Designing a nanobody against an X8 domain protein from Artemisia annua

An asparagine in a surface loop, with a second asparagine beside it, is the landmark of this site on the X8 domain-containing protein of Artemisia annua. Nearby lie a leucine, a proline and a tyrosine, also in loops, and a helix bearing an aspartate. The binder is a nanobody of 122 residues. Every structure and binding outcome described here comes from computation rather than experiment.

Target sequence: MIIEQDKRWCVSRSQTPASKLQQVLDNVCARLDCKEILPGGSCYAPNNYINHGSYAIDLDYRVNNVCDASYATITNKDPSFETCVYP

Starting nanobody: QVQLVETGGGLVQAGGSLRLSCAASGNTFSSYIMGWYRQAPGKQRELVAAILPAGATYYADSVQGRFTISRDNAKNAVYLQMNSLTPEDTAVYFCNADIRSDSGDDGGEEYWGQGTQVTVSS

Predicted structure:
């Protein structure tokens, strides 16, 4: 079987609590550029923890190669959607 | 429910300064993403500055180095200090408060003030 792309992303698990995603957002967005998940940004909508948390998790994964399996998971399916392009 | 009231707008000469204030009502102010947006006639509303609950700040390129956003959680207030104003800064400035939904299917809640006019004359 041929895999169509080799790139990986790190995104939130569906059951990760909002309180955990808030902690992740606070940590990542203090260190890395989260403008895309602010109002007016290409990844802002929908304004919920799973979407914004997954973006921040993937940003940290792209920059620092960090993907913590306790709240996130690696995927080879591009999570980008509409105007939102995941790094 | 959150209500936002902006004050501090007005007429100012180019090169001048203004300080905008936004008073927020309601609980849990410290957990909101707060922001200032502006809309000039015939243009789309654009982000000017945002401040996250943990204190990280973001600025539009056009205002970087001239504007400063800050928050005072004890007073439920957010501020925008605007220095070195130019006529291109003329717009209605809106305060925004943003709360994320913890549902994966929904967006959260956005609250907007009524806006305050800033006019910079040449």

Residues are numbered sequentially along each chain, not by an antibody scheme. At the start, the nanobody's third binding loop, CDR3, runs along the target's Asn47 and Asn48, making hydrogen bonds largely through its backbone. CDR2 meets the target's Asp26, Cys29 and Leu38, CDR1 also touches that leucine, and framework Tyr37 holds the target's Pro39. All mutations are in the nanobody, and each variant is built on, and compared with, the best design so far.

The S103T/G108L variant changes CDR3, where Ser103 hydrogen-bonds through its backbone to the target's Asn48 and Gly108 pairs with the backbone of Asn47. Predicted recognition of the target is poorer, so the starting design stays. The variant cannot be placed reliably on the target. Glycine permits backbone shapes that leucine resists, which may matter here, although the threonine could also be responsible.

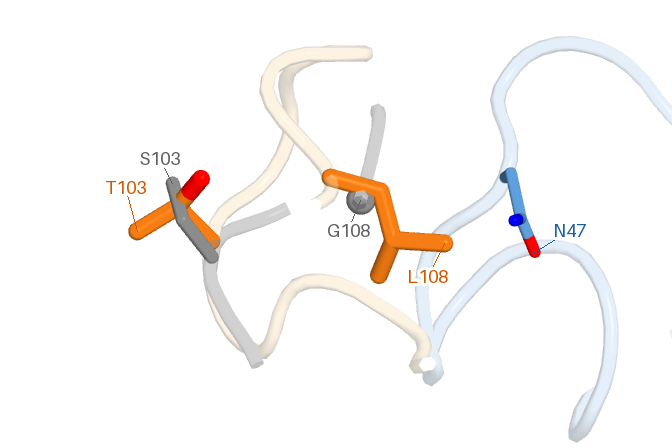
S103T/G108L near the target's Asn47, with old side chains in gray, new ones in orange and target residues in blue. Only one of the repeated predictions is pictured each time, with dashes for its possible hydrogen bonds; the description keeps to bonds found in a majority of the models.

D102E/G107S alters two CDR3 residues at the margin: Asp102 grazes the target's Ala18 and Tyr49, and Gly107 its Pro46 and Asn47. Checked in silico, it looks like an upgrade, and both mutations are kept. Glu102 now rests against Ala18 and Tyr49, while Ser107 meets Pro46 and hydrogen-bonds to the Asn47 backbone. Extra reach at either position could explain the gain.

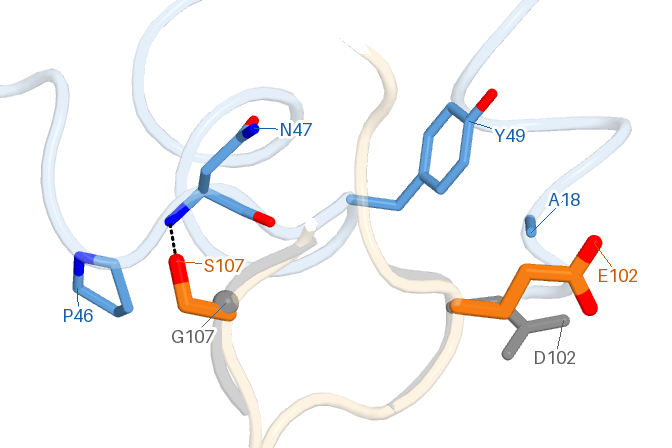
D102E/G107S with the target's Ala18, Pro46, Asn47 and Tyr49.

Next comes Y58H/R100L. Tyr58 in CDR2 lies along the target's Cys29 and Asp33 to Lys35, hydrogen-bonding to backbone there. Arg100 in CDR3 touches the target's Leu25, Asn47 to Tyr49 and His52, with a hydrogen bond to the histidine. Binding rises, per the model, and both mutations carry forward. His58 settles against Lys35 and Leu38, and Leu100 keeps most of the arginine's neighbors. The old side-chain hydrogen bonds disappear, as does that of Ser107, while the binder's Ala50 gains contact with Leu38. Leucine may suit this partly aromatic pocket because it buries no charge, but its effect cannot be separated from the histidine's.

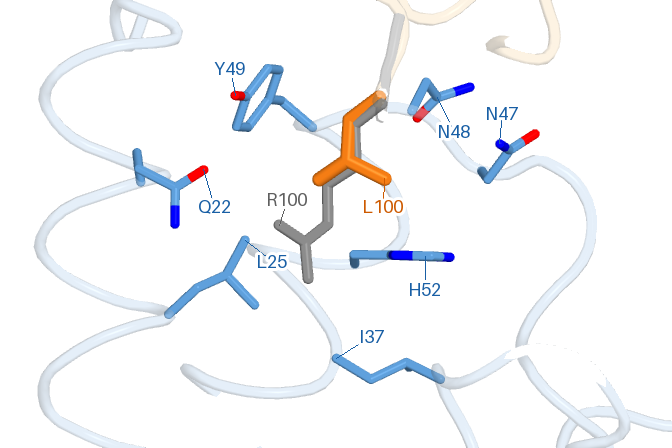
R100L among the target's Leu25, Asn47, Asn48, Tyr49 and His52.

In A50S/G108P, the residues replaced are Ala50 of CDR2, against the target's Leu38, and Gly108, bonded to Asn47. Predicted engagement of the target wanes sharply, and the variant is dropped. No dependable bound arrangement emerges. Proline stiffens the backbone and lacks an amide hydrogen, while serine puts a hydroxyl beside a nonpolar side chain, so either could be at fault.

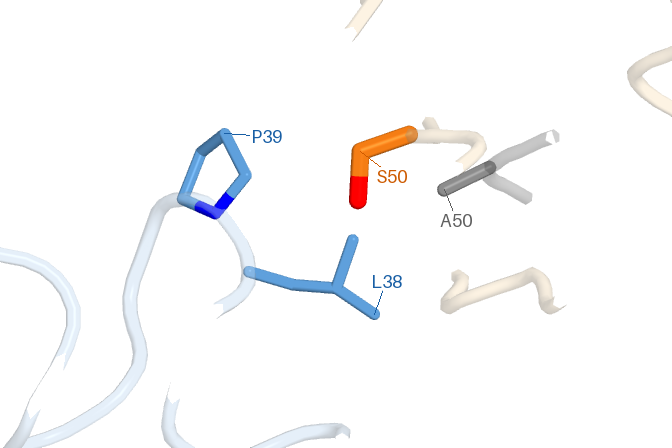
A50S beside the target's Leu38 and Pro39.

N96R/G108R puts arginines in place of Asn96, which only brushes the target's Pro39, and Gly108, the backbone partner of Asn47. It behaves in the model as a badly compromised binder and is set aside. Arg96 merely skims the target's Tyr44, Arg108 finds no lasting partner, and the nanobody moves, pulling its Tyr37 off Pro39. These long, charged side chains may not fit the original arrangement.

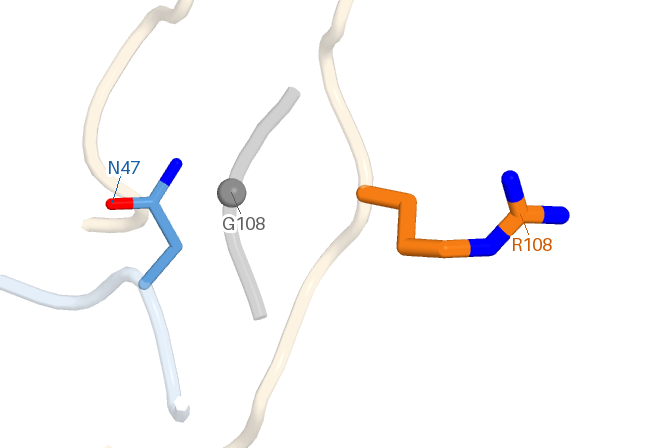
G108R near the target's Asn47.

L52F/A54L enlarges two CDR2 residues facing the target's helix, Leu52 against Cys29 and Ala54 against Asp26. Predicted recognition is far better, making this the best design so far. Phe52 spans the target's Asp26, Cys29 and Leu38, and Leu54 covers Gln23 and Asp26. The binder's backbone from Leu54 through Ala56 now hydrogen-bonds to Asp26. Together, the larger side chains probably fill spare room and seat the loop around the aspartate.

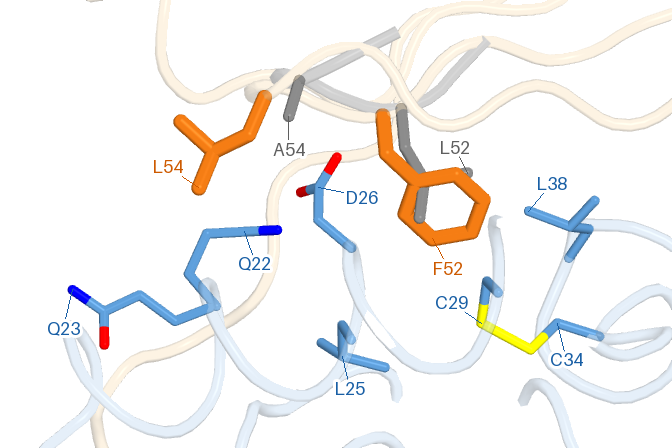
L52F/A54L with the target's Gln23, Asp26, Cys29 and Leu38.

A56M lengthens Ala56, which touches the target's Asp26 and Ala30 and bonds to the aspartate through its backbone. Checked in silico, it looks like a major downgrade and is discarded. Methionine keeps both neighbors but loses the hydrogen bond, and the binder's Phe52 parts from the target's Leu38. The extra bulk probably pushes CDR2 out of its seat.

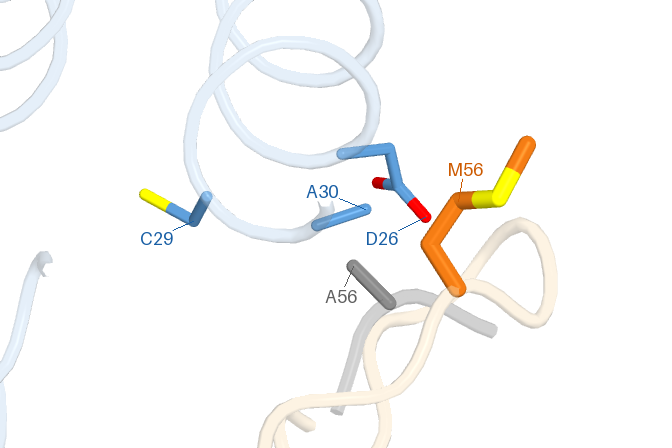
A56M with the target's Asp26, Cys29 and Ala30.

L54K swaps the leucine covering the target's Gln23 and Asp26 for a positively charged residue. Modelled binding drops, so leucine stays. Lys54 retains its backbone bond to Asp26 but leaves Gln23, and the binder's Gly55 and Ala56 lose their bonds to the aspartate. Opposite charges might seem a natural match, yet the loop's fit appears to count for more.

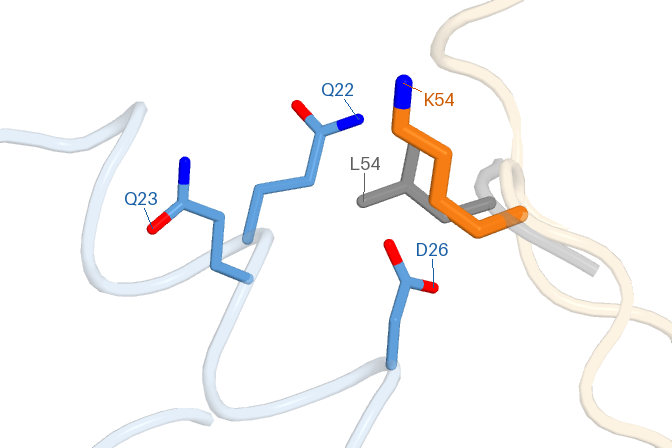
L54K beside the target's Gln22, Gln23 and Asp26.

H58R/G108Q replaces residues that are only lightly engaged in the current model, His58 near the target's Asp33, Lys35 and Leu38, and Gly108 near Asn47. Predicted engagement falls steeply, and neither mutation is kept. Arg58 reaches the target's Cys29, Gln108 makes no consistent contact, and the binder's Ala50 and Phe52 both lose Leu38. Arginine may disturb CDR2, though this is also another loss accompanying replacement of Gly108.

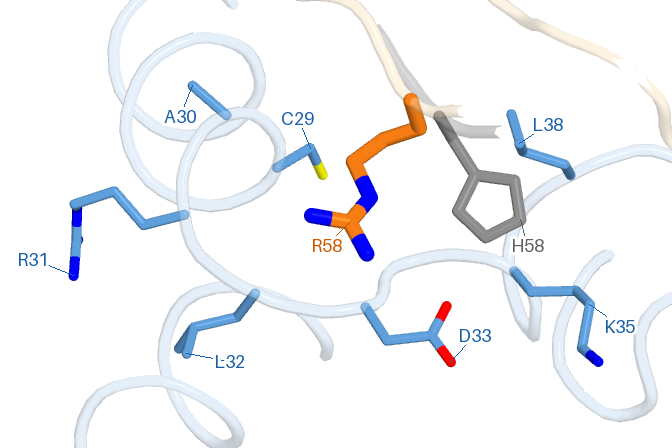
H58R with the target's Cys29, Asp33, Lys35 and Leu38.

F52K exchanges the ring spanning the target's Asp26, Cys29 and Leu38 for a flexible, charged chain. The variant is predicted to be a weaker binder, and phenylalanine remains. Lys52 still touches Asp26 and Cys29 but misses Leu38. Nearness to the aspartate apparently does not repay the lost nonpolar contact.

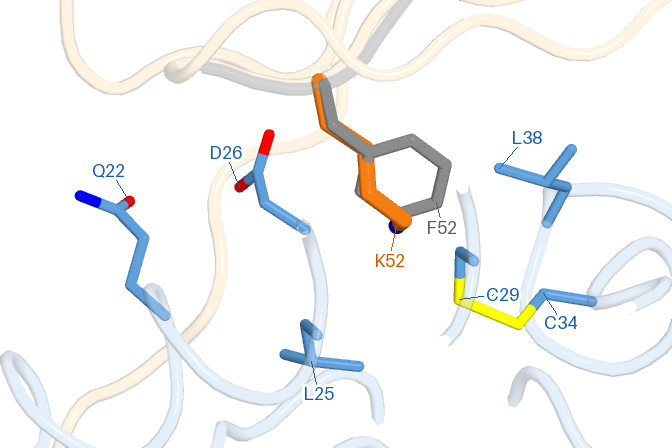
F52K with the target's Asp26, Cys29 and Leu38.

S101W/E110V returns to CDR3. Ser101 pairs with the backbone of the target's Asn47 and Tyr49 and touches Asn48, while Glu110 lies against Tyr44. Predicted recognition is intact but no better, so the design stays as it is. Trp101 reproduces the serine's contacts, suggesting that this position works mainly through its backbone. Val110 makes only glancing contact with the target's Pro39 and Tyr44.

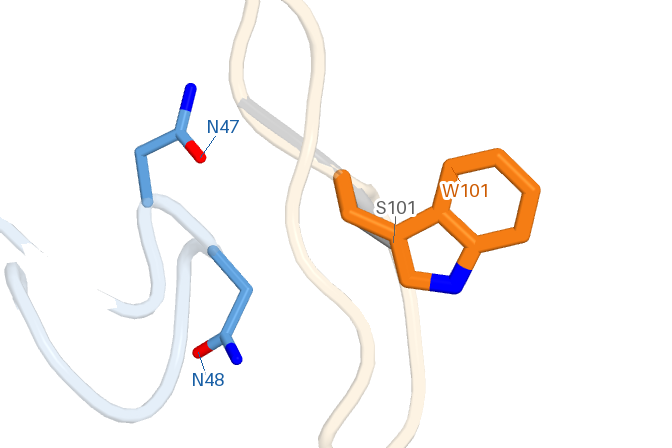
S101W beside the target's Asn47 and Asn48.

D98I/S101T changes that same serine along with Asp98, which sits against the target's Pro39 and Tyr44 and hydrogen-bonds to Tyr44 and Asn47. In silico it looks like a wash, and it is not adopted. Thr101 preserves the backbone pairing. Ile98 gives up the hydrogen bonds but fits against Pro39, Tyr44 and Asn47, so nonpolar contact may compensate.

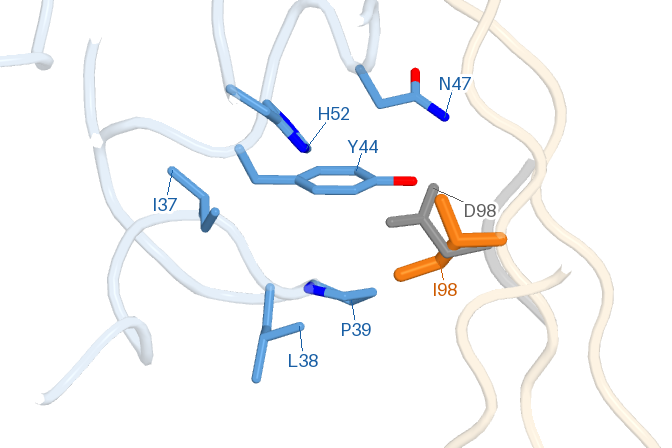
D98I with the target's Pro39, Tyr44 and Asn47.

I99T makes a smaller, more polar residue of Ile99, whose link to the target is a backbone hydrogen bond to Asn47. Binding drops markedly, per the model, and isoleucine is retained. Thr99 keeps that bond, though the binder's Glu109 loses its own to Asn47. The contacts explain little of so large a loss; the isoleucine may support the shape of CDR3 from within.

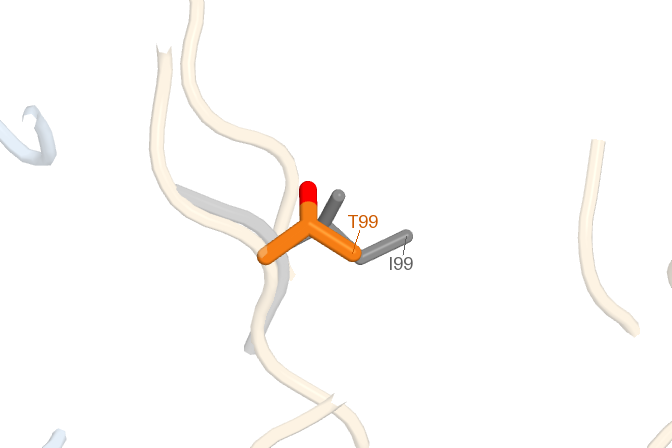
I99T, with no target residue close enough to be drawn.

I33D/F52Y puts a charge at Ile33 of CDR1, just within reach of the target's Leu38, and adds a hydroxyl to Phe52, which meets Asp26, Cys29 and Leu38. Computed engagement wanes greatly, and the pair is dropped. The binder's Asp33 only grazes the target's Gln22, Tyr52 loses Leu38, and CDR3 gives up some bonds to Asn47. Either mutation may make the surroundings of Leu38 too polar.

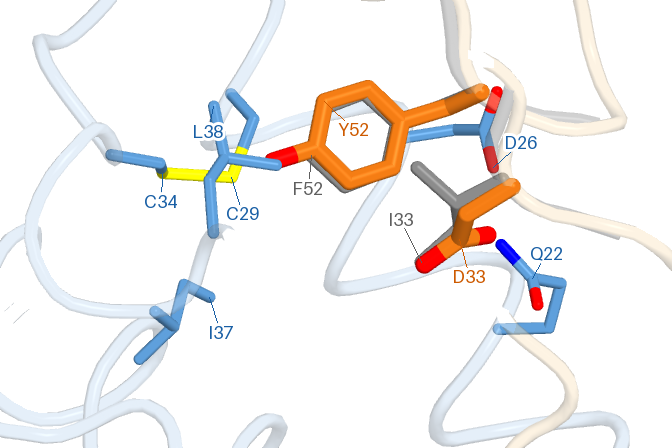
I33D/F52Y with the target's Gln22, Asp26, Cys29 and Leu38.

A50N replaces only the alanine resting against the target's Leu38. The variant behaves as a much poorer binder in the prediction, so alanine stays. Asn50 still touches Leu38, but the binder's Phe52 no longer does, and Ile99 loses its bond to the target's Asn47. A larger, polar group seems ill suited to this spot, consistent with the earlier serine variant.

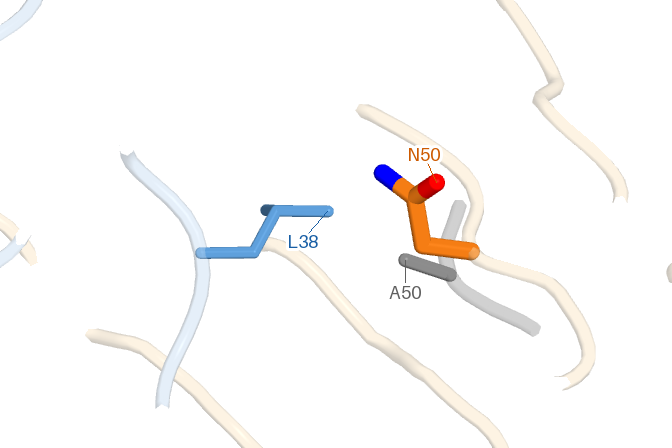
A50N beside the target's Leu38.

E110L removes the charge from Glu110, which lies against the target's Tyr44. Predicted recognition is better, and the mutation joins the best design so far. Leu110 contacts both Tyr44 and Pro39, while the binder's Trp112 lets go of the proline. Leucine probably suits these two rings because it is nonpolar and reaches farther than the valine tried earlier.

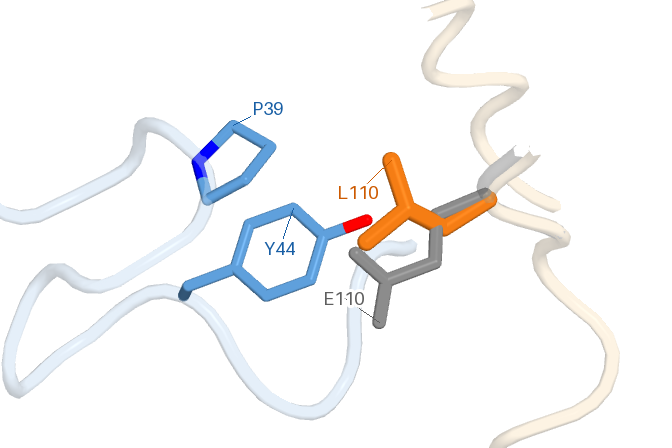
E110L with the target's Pro39 and Tyr44.

I99L/D105Y changes two CDR3 residues that hydrogen-bond through their backbones, Ile99 to the target's Asn47 and Asp105 to Asn48. Checked in silico, it comes out about even and is not kept. Both new residues make only faint contact, but the binder's Gly104, Asp106 and Gly108 gain backbone bonds to those asparagines. The loop seems able to trade such bonds, and leucine may supply the nonpolar bulk that threonine lacked.

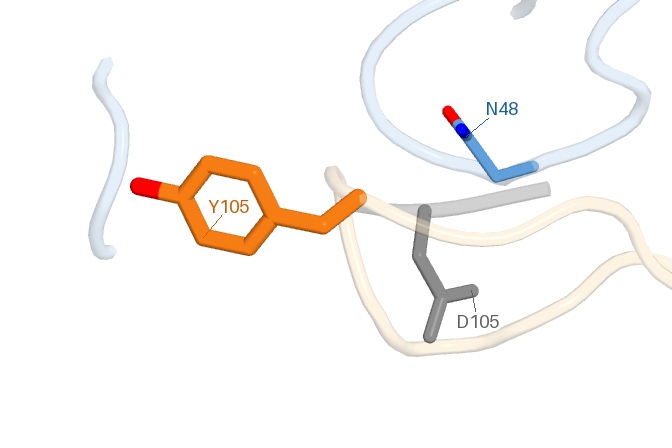
D105Y beside the target's Asn48.

D98N neutralizes Asp98, which touches the target's Pro39 and Tyr44 and hydrogen-bonds to Tyr44 and Asn47. Binding holds steady, per the model, and aspartate remains. Asn98 makes the same contacts, so the negative charge appears dispensable.

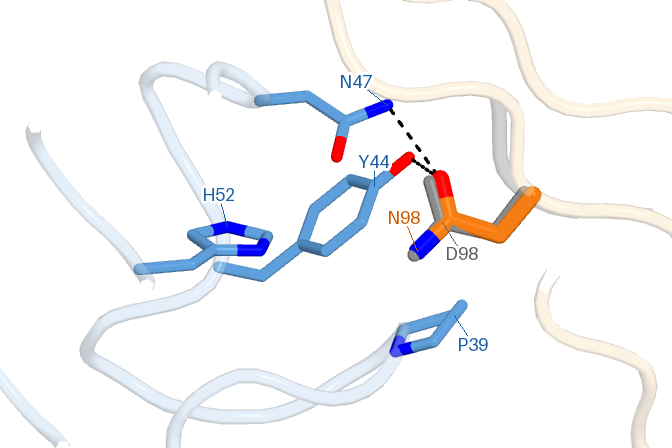
D98N with the target's Pro39, Tyr44, Asn47 and His52.

The best design overall carries L52F/A54L/Y58H/R100L/D102E/G107S/E110L. It is predicted to bind far better than the starting nanobody, with a confidently modelled interface.

Final nanobody: QVQLVETGGGLVQAGGSLRLSCAASGNTFSSYIMGWYRQAPGKQRELVAAIFPLGATHYADSVQGRFTISRDNAKNAVYLQMNSLTPEDTAVYFCNADILSESGDDSGELYWGQGTQVTVSS

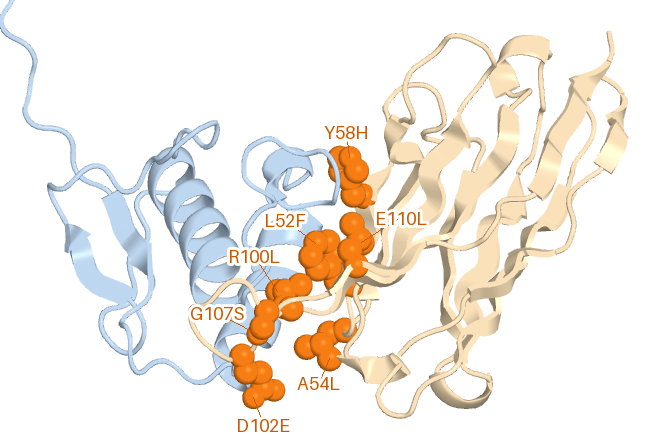
The final complex, with the target in pale blue, the binder in pale orange and side chains that differ from the start as orange spheres.

Against the target's helix and Leu38, the predictions favor a closely fitted, largely nonpolar CDR2: phenylalanine at binder position 52, leucine at 54, and small alanines at 50 and 56, with the backbone cradling the target's Asp26. They disfavor lysine at 52 or 54, asparagine at 50 and methionine at 56. At the target's Pro39 and Tyr44, they favor leucine at binder position 110, alongside the framework's Tyr37.

Along the target's Asn47 to Tyr49, the predictions favor a CDR3 that preserves its backbone hydrogen bonds. Binder positions 98 and 101 tolerate varied side chains, whereas 99 seems to need a sizable nonpolar one. His58, Leu100, Glu102 and Ser107 belong to the favored binder, though each arrived with a partner and has no separate credit. Gly108 is best left alone, since every variant replacing it fares worse in the predictions, albeit always with a second mutation present.